The target is a DUF4878 domain-containing protein from Nocardia, and the binder is a nanobody. Residues are numbered sequentially along each chain.

Target sequence: MNRTNRALHALVTVSLPVLVLSGCGGTDAEAGKAGEPTESALRAEATKMTDALADHDYAAAYRFRSARCKLTLNEDDYVASMAQLYDGRDLKSKPARITVTTSGSTGTVTVEHSDARAGQDDTKPKTWTFIDGQWRFDNC

Starting binder sequence: EVQLVESGGGLVQTGDSLRLSCAASGSIFSVLAMAWFRQAPGKQRELVARVRNGGSTEYADFAKVRFTISRDTAKQTVYLQMSSLRPEDTAVYYCAVLTPFYAYWGQGTQVTVSS

Structure prediction before any mutation:
């Protein structure tokens, strides 16, 4: 919950992009809504991490890891390792299939790619945990 | 199924040496490092040492002088040579194989150092 005094002036956000003014009624997909451990929120976060990996933006992907998982593997080692796994792959021509389930503040995510190197992937379900209002990759 | 089996623990006296071994069975994708962690009763699990896939090593401060990590990549085996053991080294020692997505853990081997 960081305060950013200047962002409020720069954003012309009289109707802030998504979150702030929406008293959304009904059963709309609230994918990505912070503060609630929903399946749609988990799918949104897992999709963002998967997209970052597909873009080879491994520093961005690292930020989805829980604090606990960051202790096991620092950012430099993570980035180097992900580069070995993902560099040279075309993961954008066909979207990954992402399967999510949740139980309270715990979720599991499976990501399946379909490129030529997909057979090398570890496709076992990965644990995510809802921590401080946000889903985090917590499989470590 | 991946399994890690530690061995070499036991009861020793202050100043003694021990060599821990850990063998991983099964296929493990994308190994980043093999490592030893330890946990004393009522404390958090802490890194002792790791050896990365490229051969570089990292040690906790308490281990830098007295402990040496090594590996046999062909056998998927990691070793921890511990010397000049002290009572504060008493803990369950866990072998780990670290990947970007999982840490695989052994069941642990007890090391007890009497004064």
């Amino acid at each position: 919950m960081n305060r950013t005094n200047r962002a409020l002036h720069a954003l012309v956000t009289v109707s802030l992009p998504v979150l702030v003014l929406s008293g959304c009624g009904g059963t709309d997909a609230e994918a990505g809504k912070a503060g609630e451990p929903t399946e749609s929120a988990l799918r949104a976060e897992a999709t963002k991490m998967t997209d970052a990996l597909a873009d080879h933006d491994y520093a961005a992907a690292y930020r989805f890891r829980s604090a606990r998982c960051k202790l096991t593997l620092n950012e430099d080692d993570y980035v180097a390792s992900m580069a070995q796994l993902y560099d040279g792959r075309d993961l954008k021509s066909k979207p990954a299939r992402i399967t999510v389930t949740t139980s309270g503040s715990t979720g599991t995510v499976t990501v399946e790619h379909s490129d030529a190197r997909a057979g090398q992937d570890d496709t076992k379900p990965k644990t995510w945990t809802f921590i401080d209002g946000q889903w985090r990759f917590d499989n470590c | 199924e991946v399994q890690l089996v530690e061995s070499g623990g036991g009861l020793v006296q202050t100043g003694d040496s021990l060599r821990l071994s850990c063998a991983a069975s099964g296929s493990i994708f994308s190994v980043l490092a093999m490592a030893w962690f330890r946990q004393a009763p009522g404390k958090q699990r802490e890194l002792v040492a790791r050896v990365r896939n490229g051969g570089s090593t990292e040690y906790a401060d308490f281990a830098k002088v007295r402990f040496t990590i090594s590996r046999d990549t062909a056998k998927q085996t990691v070793y921890l040579q511990m010397s000049s053991l002290r009572p504060e080294d008493t803990a369950v020692y866990y072998c780990a194989v670290l990947t970007p997505f999982y840490a695989y853990w052994g069941q642990g081997t007890q090391v007890t150092v009497s004064s």

Every structure and every outcome below was computed by a structural model, not measured; the effects are plausible predictions that remain untested, and whether any of these designs binds is unknown.

The first mutant carried L98N, in CDR3 of the binder. It was inferior by the score, so the parent sequence stayed as it was. In the parent, L98 rested against the target's T72. With N98, the model could not settle on a reliable placement, so no replacement contact can be named. A likely reason is polarity: asparagine gives up the greasy surface that leucine offered to T72.

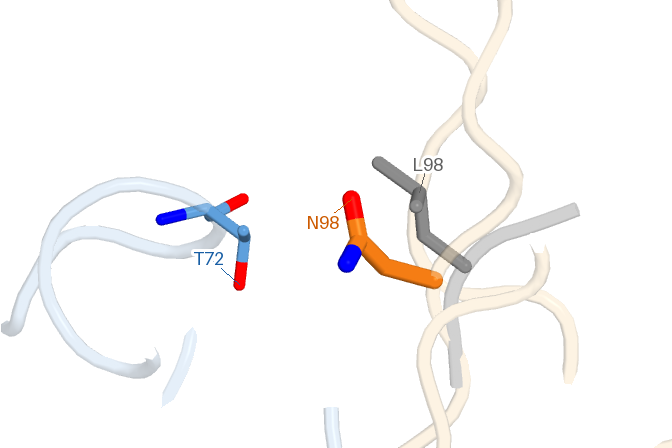
Close-up of the binder mutation L98N, with the old side chain in gray, the new one in orange and the target's T72 in blue. Here and below, any dashes link polar atoms that lie close in one sampled model; only those that persist from model to model count as bonds in the text.

The next mutant carried F101S, also in CDR3. This mutation was expected to hurt binding, and the parent sequence was kept. F101 had lain against the target's M82 and K126, while its backbone made a hydrogen bond to N139. The position of S101 was not predicted with confidence, so the fate of these contacts is uncertain. Serine is small and polar, and it probably could not replace the broad nonpolar surface that phenylalanine had set against M82.

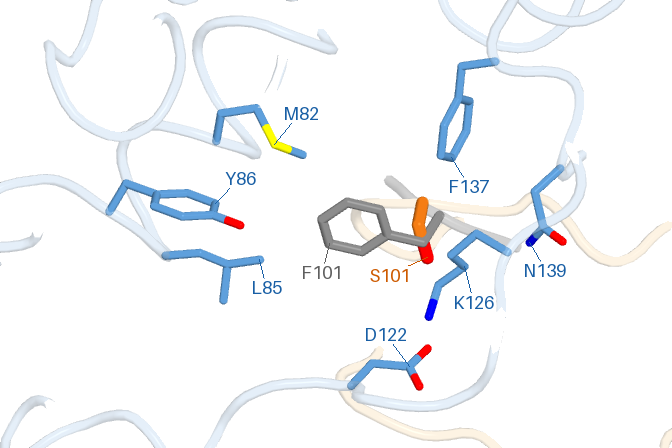
Close-up of the binder mutation F101S, with the target's M82, L85, Y86, D122, K126, F137 and N139 drawn.

Two mutations came together in the next mutant: L32F in CDR1 and R50K in CDR2. The double mutant L32F/R50K was superior by the score and became the parent sequence. L32 had touched the target's L73 and S81; F32 touched S81 and L85 instead. R50 had used its side chain to hydrogen-bond to the backbone of T72, whereas K50 formed a salt bridge with D77, the same acid that the binder's R52 already paired with. Around them, V31 came up against Q84, and P100 gained contacts with L73 and Y78. The new pairing of opposite charges at D77 may have contributed, but the two mutations were not separated, so neither can be given the credit.

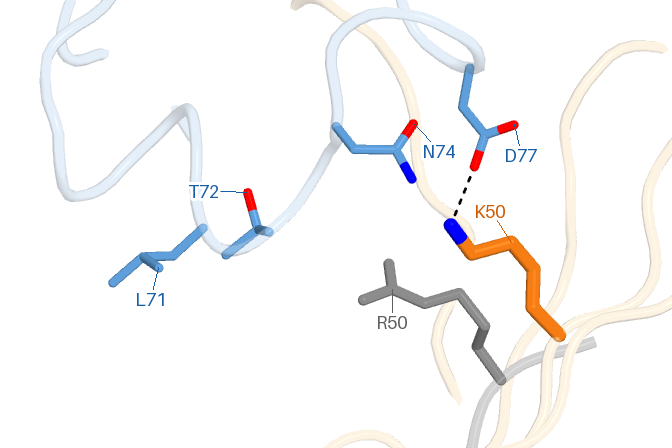
Close-up of the binder mutation R50K, with the target's L71, T72, N74 and D77 drawn.

From this new parent, a mutant combined F32I in CDR1 with R52Y in CDR2. F32I/R52Y was inferior by the score, and the parent sequence was retained. I32 left L85 and touched L73 and S81. R52 had both lain against D77 and formed a salt bridge with it; Y52 still lay against D77 but could offer only a hydrogen bond. Elsewhere, V31 lost Q84, and P100 lost L73 and Y78. The missing charge at position 52 is a reasonable suspect, since tyrosine cannot balance an acid as arginine does, but this mutant alone could not show which mutation did the harm.

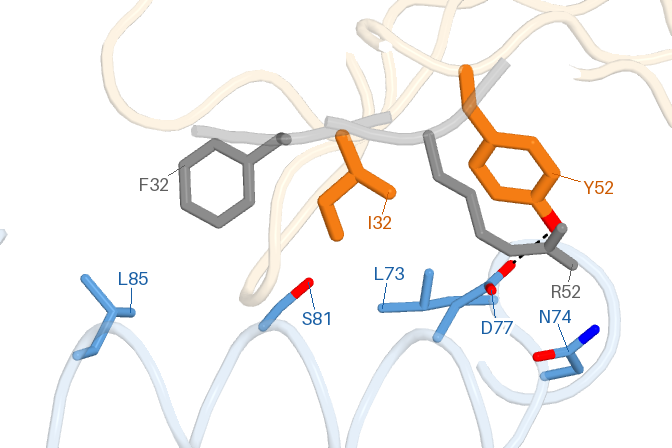
Close-up of the binder mutations F32I and R52Y, with the target's L73, N74, D77, S81 and L85 drawn.

Two CDR3 mutations followed together, P100K and Y102R. The P100K/Y102R mutant was far inferior by the score, and the parent sequence stood. In the parent, P100 sat among the target's L73, Y78, S81, M82 and L85, with its backbone hydrogen-bonded to R65. Y102 rested against D122, K124 and K126. Neither new side chain could be placed reliably. Charge offers a tentative explanation at both sites: K100 would bring a positive charge to a largely nonpolar patch, and R102 would bring one near two target lysines. The pair was not split, so the blame cannot be divided.

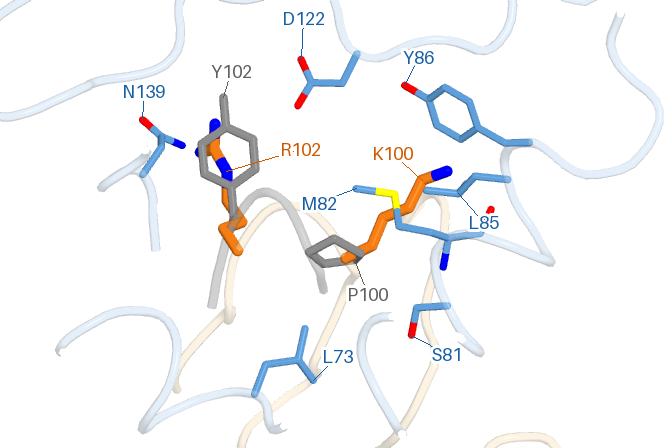
Close-up of the binder mutations P100K and Y102R, with the mutant laid onto the earlier design's pose and the target's L73, S81, M82, L85, Y86, D122 and N139 drawn.

The next mutant returned to position 101 with F101H. It was inferior by the score, and the parent sequence did not change. By this stage F101 was more deeply engaged than at the start, touching the target's M82, L85, Y86, K126 and F137 while its backbone held N139. H101 kept M82, K126 and the backbone hydrogen bond, but lost L85, Y86 and F137. Histidine is aromatic too, yet it is smaller and more polar, which probably suits these nonpolar neighbors less well.

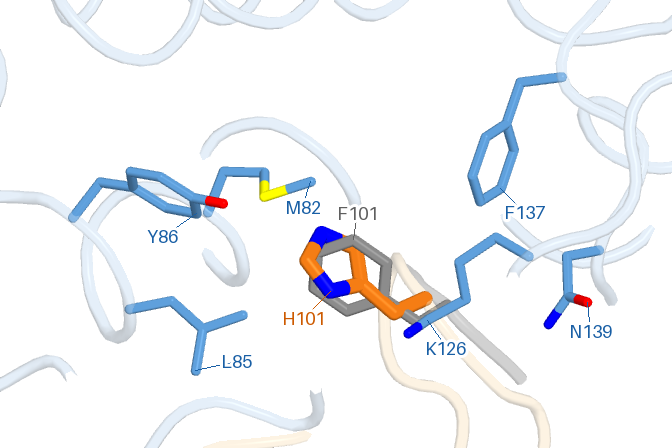
Close-up of the binder mutation F101H, with the target's M82, L85, Y86, K126, F137 and N139 drawn.

P100I was then tried alone in CDR3. It scored about the same as the parent sequence, which was kept. I100 held on to the target's S81, M82 and L85 but lost L73, Y78 and the backbone hydrogen bond to R65. Its surroundings rearranged: F32 exchanged S81 and L85 for L73 and D77, F37 in the framework reached T72, and V31 lost Q84. Isoleucine is also nonpolar, so it could plausibly serve this patch, with the contacts gained and lost roughly offsetting one another.

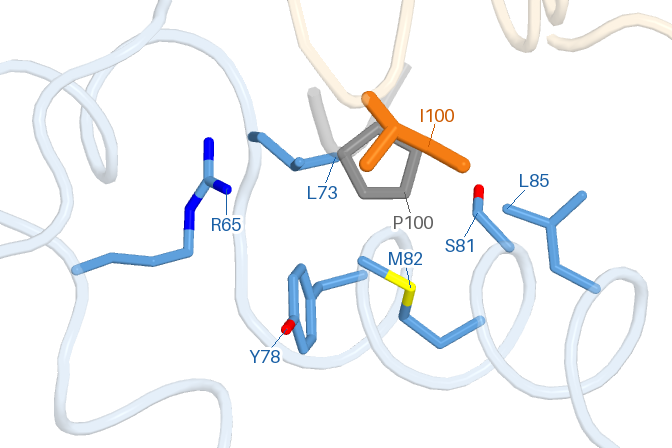
Close-up of the binder mutation P100I, with the target's R65, L73, Y78, S81, M82 and L85 drawn.

The next mutant joined K50Q in CDR2 to Y102F in CDR3. K50Q/Y102F was expected to hurt badly, and the parent sequence remained. K50 had formed the salt bridge with the target's D77, and Y102 had rested against D122, K124 and K126. The model placed neither Q50 nor F102 with confidence. Glutamine carries no charge with which to answer D77, and that loss may explain part of the result. How much came from removing the hydroxyl of Y102 cannot be told from the pair.

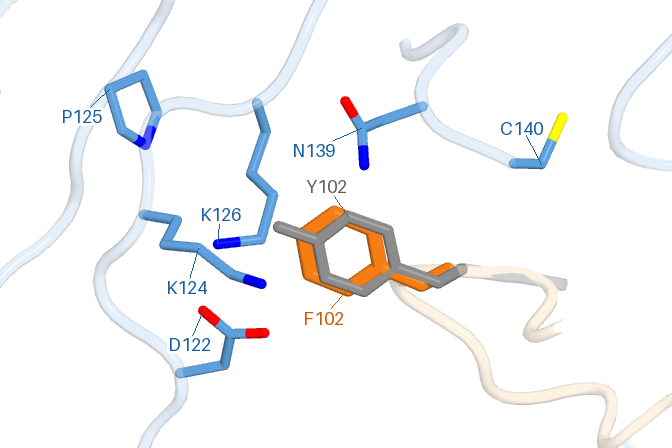
Close-up of the binder mutation Y102F, with the target's D122, K124, P125, K126, N139 and C140 drawn.

R52E in CDR2 and Y102D in CDR3 were tested together next. The R52E/Y102D mutant was inferior by the score, leaving the parent sequence in place. R52 had been paired with the target's D77, while Y102 had lain against D122, K124 and K126. Neither E52 nor D102 received a dependable position. Putting glutamate where arginine had faced an aspartate would set two negative charges near each other, a likely source of harm. The part played by Y102D was left open by this mutant.

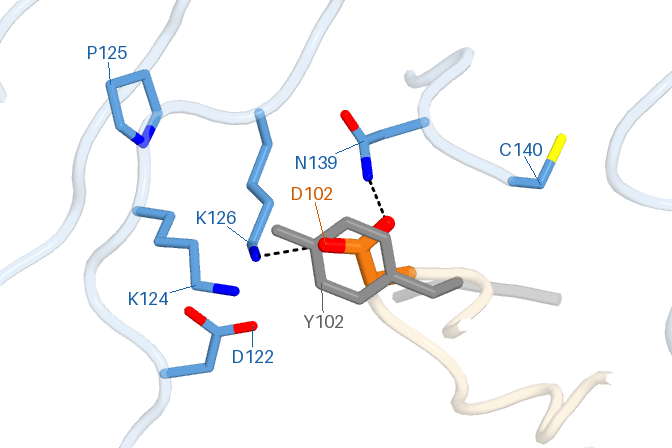
Close-up of the binder mutation Y102D, with the target's D122, K124, P125, K126, N139 and C140 drawn.

Another pair followed: R52N in CDR2 with P100M in CDR3. R52N/P100M was far inferior by the score, and the parent sequence was unchanged. The mutations altered the arginine paired with the target's D77 and the proline seated among L73, Y78, S81, M82 and L85. Neither N52 nor M100 could be placed reliably. Asparagine is neutral and cannot form the salt bridge, which may account for some of the loss. Methionine is nonpolar, so polarity gives no obvious objection to it, and its share remains unknown.

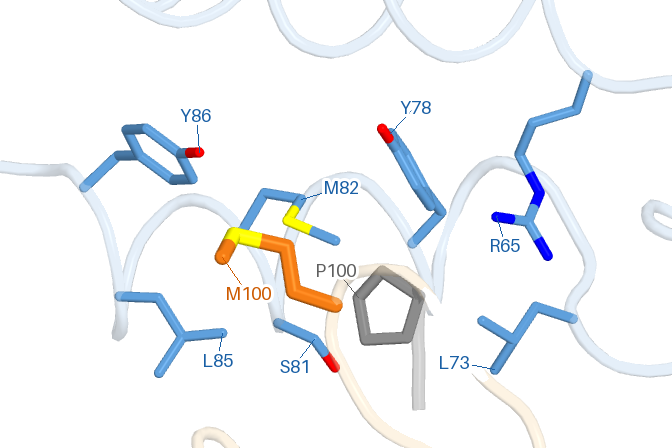
Close-up of the binder mutation P100M, with the target's R65, L73, Y78, S81, M82, L85 and Y86 drawn.

R52E was next made on its own. This single mutation was expected to hurt strongly, and the parent sequence was kept. R52 had both touched the target's D77 and formed a salt bridge with it; the model gave E52 no trustworthy position. The simplest inference is that a positive charge is needed here, because glutamate would repel D77 rather than attract it. With no second mutation present, the large predicted loss belongs to position 52.

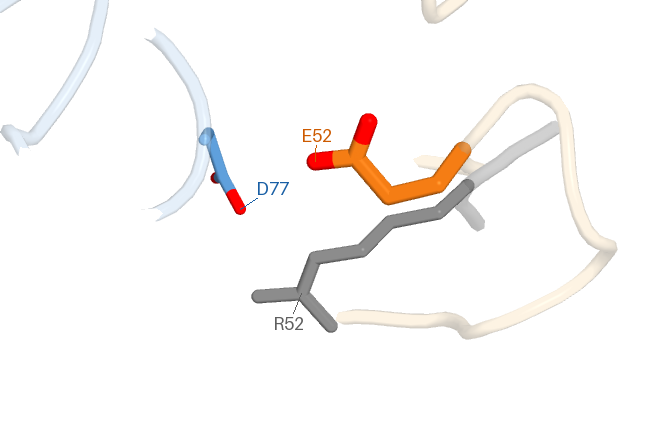
Close-up of the binder mutation R52E, with the target's D77 drawn.

Y102D was likewise made on its own. It was superior by the score and became the parent sequence. Y102 had rested against the target's D122, K124 and K126. D102 instead formed a salt bridge with K126 and a hydrogen bond to N139, although it also lay near the like-charged D122. Nearby, L98 regained T72 while F101 lost K126. The attraction to K126 probably outweighed the repulsion from D122.

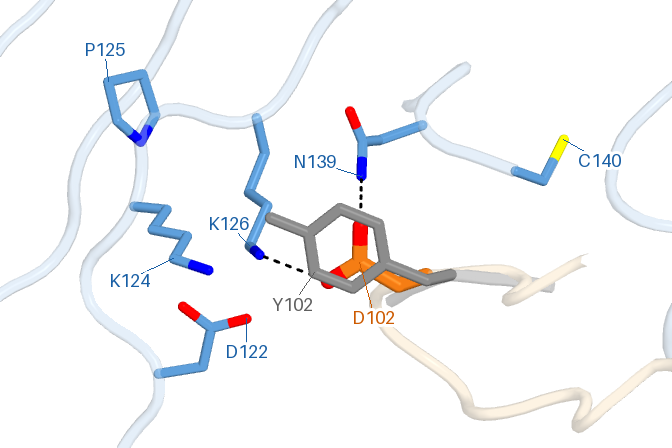
Close-up of the binder mutation Y102D made alone, with the target's D122, K124, P125, K126, N139 and C140 drawn.

The next mutant combined G54D in CDR2 with L98V in CDR3. G54D/L98V was superior by the score and was carried forward as the parent sequence. Position 54 had no lasting contact with the target before or after. V98 kept T72 and added L73, as might suit a side chain that stayed nonpolar. E58 also gained a hydrogen bond to N74, and W105 in the framework reached T72, while R52 no longer lay against D77. The contacts point more clearly to L98V than to G54D, but the two were never separated.

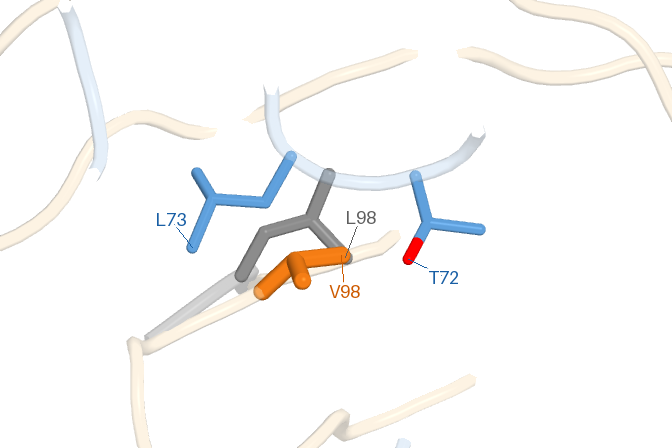
Close-up of the binder mutation L98V, with the target's T72 and L73 drawn.

V31L in CDR1 came next. It scored about the same as the parent sequence, which was retained. Both V31 and L31 only grazed the target's Q84. Swapping one nonpolar side chain for a slightly larger one at so marginal a contact would be expected to matter little.

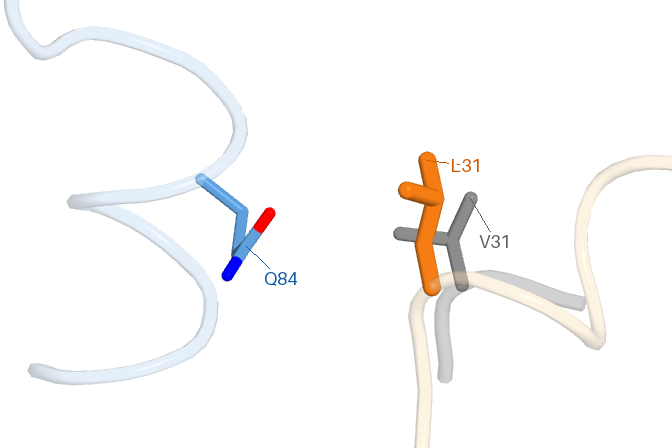
Close-up of the binder mutation V31L, with the target's Q84 drawn.

The following mutant carried A103V in CDR3. It was inferior by the score, so the parent sequence was kept. A103 had touched the target's C140, and V103 touched it too. The listed contacts therefore do not explain the loss.

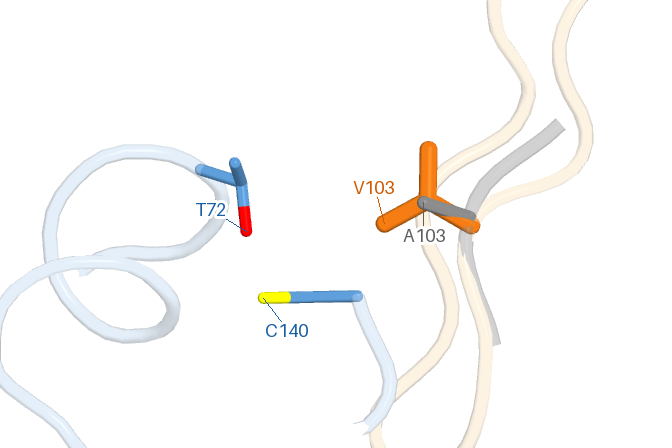
Close-up of the binder mutation A103V, with the target's T72 and C140 drawn.

F32I, seen earlier alongside R52Y, was now made alone in CDR1. It was superior by the score and became the parent sequence. F32 had touched only the target's S81 by this point; I32 touched both L73 and S81. The whole pose shifted as well. Q44 gained L71, R52 again lay against D77, and F101 recovered K126, while P100 gave up L73, Y78 and its backbone hydrogen bond to R65. A compact nonpolar side chain may suit L73 well, though the shift makes it hard to credit that contact alone.

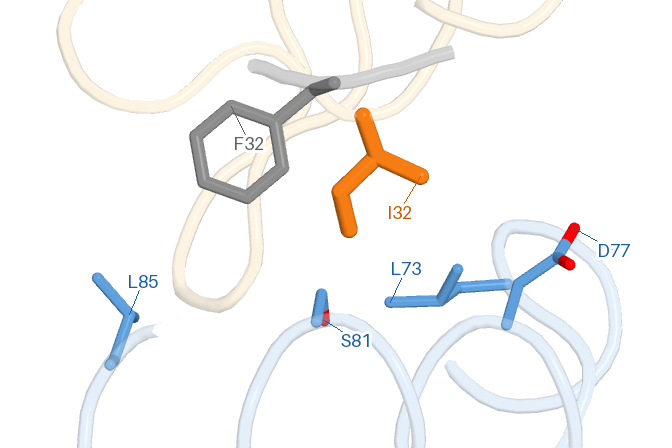
Close-up of the binder mutation F32I made alone, with the target's L73, D77, S81 and L85 drawn.

T99K in CDR3 was the next mutation. The mutant was superior by the score and became the parent sequence. T99 had only brushed the target's L73, and K99 did no more. The one other recorded change was a loss, as P100 moved off M82. The contacts do not account for this predicted gain.

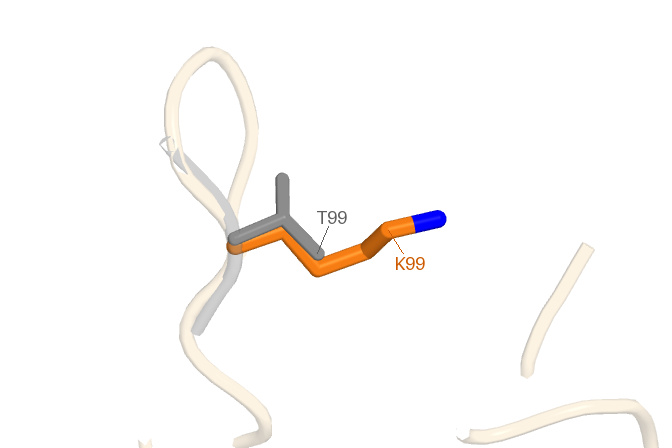
Close-up of the binder mutation T99K, where no target residue is close enough to be drawn.

The next mutant paired D102G with Y104R, both in CDR3. D102G/Y104R was far inferior by the score, and the parent sequence stayed in place. D102 had held the target's K126 through a salt bridge and N139 through a hydrogen bond, despite lying near D122. G102 merely skimmed N139 and C140. Position 104 had no lasting contact either way. F29 gained Q120 and P100 regained M82, but I32 lost L73, Q44 lost L71 and V98 lost T72. Glycine has no charged side chain to hold K126, a probable part of the damage, although the effect of Y104R was not isolated.

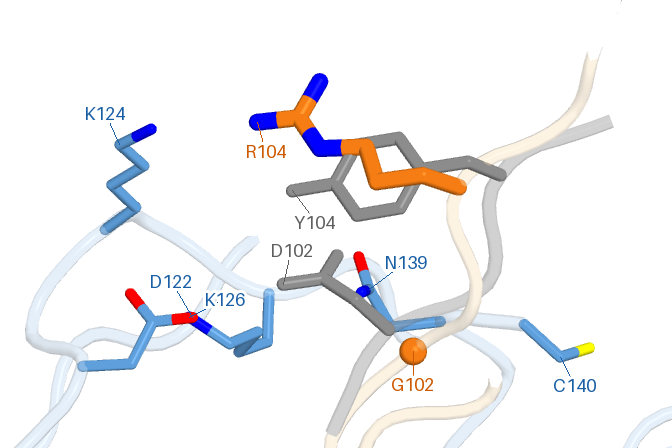
Close-up of the binder mutations D102G and Y104R, with the target's D122, K124, K126, N139 and C140 drawn.

The best design overall was therefore the parent sequence that carried T99K. Relative to the start it held L32I, R50K, G54D, L98V, T99K and Y102D, and it was far superior by the score, with an interface modelled confidently.

Final binder sequence: EVQLVESGGGLVQTGDSLRLSCAASGSIFSVIAMAWFRQAPGKQRELVAKVRNDGSTEYADFAKVRFTISRDTAKQTVYLQMSSLRPEDTAVYYCAVVKPFDAYWGQGTQVTVSS

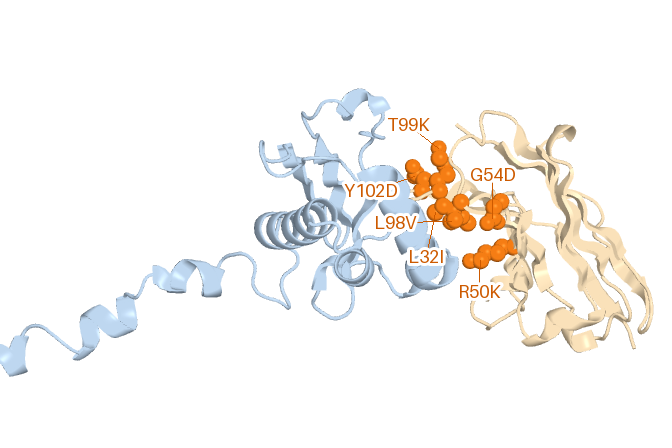
The whole final complex, with the target in pale blue, the binder in pale orange and the side chains that differ from the start shown as orange spheres.

Taken together, the predictions favor a binder that answers the target's charges at two places and covers the nonpolar surface between them. At the target's D77, positive side chains are preferred. R52 is the firmest case, since R52E alone was strongly unfavorable, and the mutants containing R52Y or R52N also scored worse. K50 makes a second salt bridge there; its support is softer, because R50K and K50Q were each tested only with a partner. At the target's K126, an acid at binder position 102 is favored: Y102D helped when made alone, with N139 offering a hydrogen bond as well. Arginine, phenylalanine and glycine at 102 all appeared in strongly unfavorable pairs, which agrees with this but does not prove it.

Between these charges, position 101 wants phenylalanine, set against the target's L53, M82, Y86, K126 and F137; both serine and histidine scored worse. Position 32 wants a nonpolar side chain, and isoleucine, against L73 and S81, was the best choice in the later design. Position 98 also favors a nonpolar residue: asparagine hurt, while valine, against T72 and L73, belonged to an improving pair. Position 100 accepts proline or isoleucine about equally, while lysine and methionine there remain doubtful because each came with another mutation. Position 103 is better left as alanine, for valine scored worse without a visible reason.

Some gains lie outside this account. K99 helped with almost no contact, and D54 arrived with L98V and touched nothing lasting, so neither offers a firm rule. What the predictions advise against most clearly is a negative charge at position 52, opposite D77, and a small or more polar replacement for F101.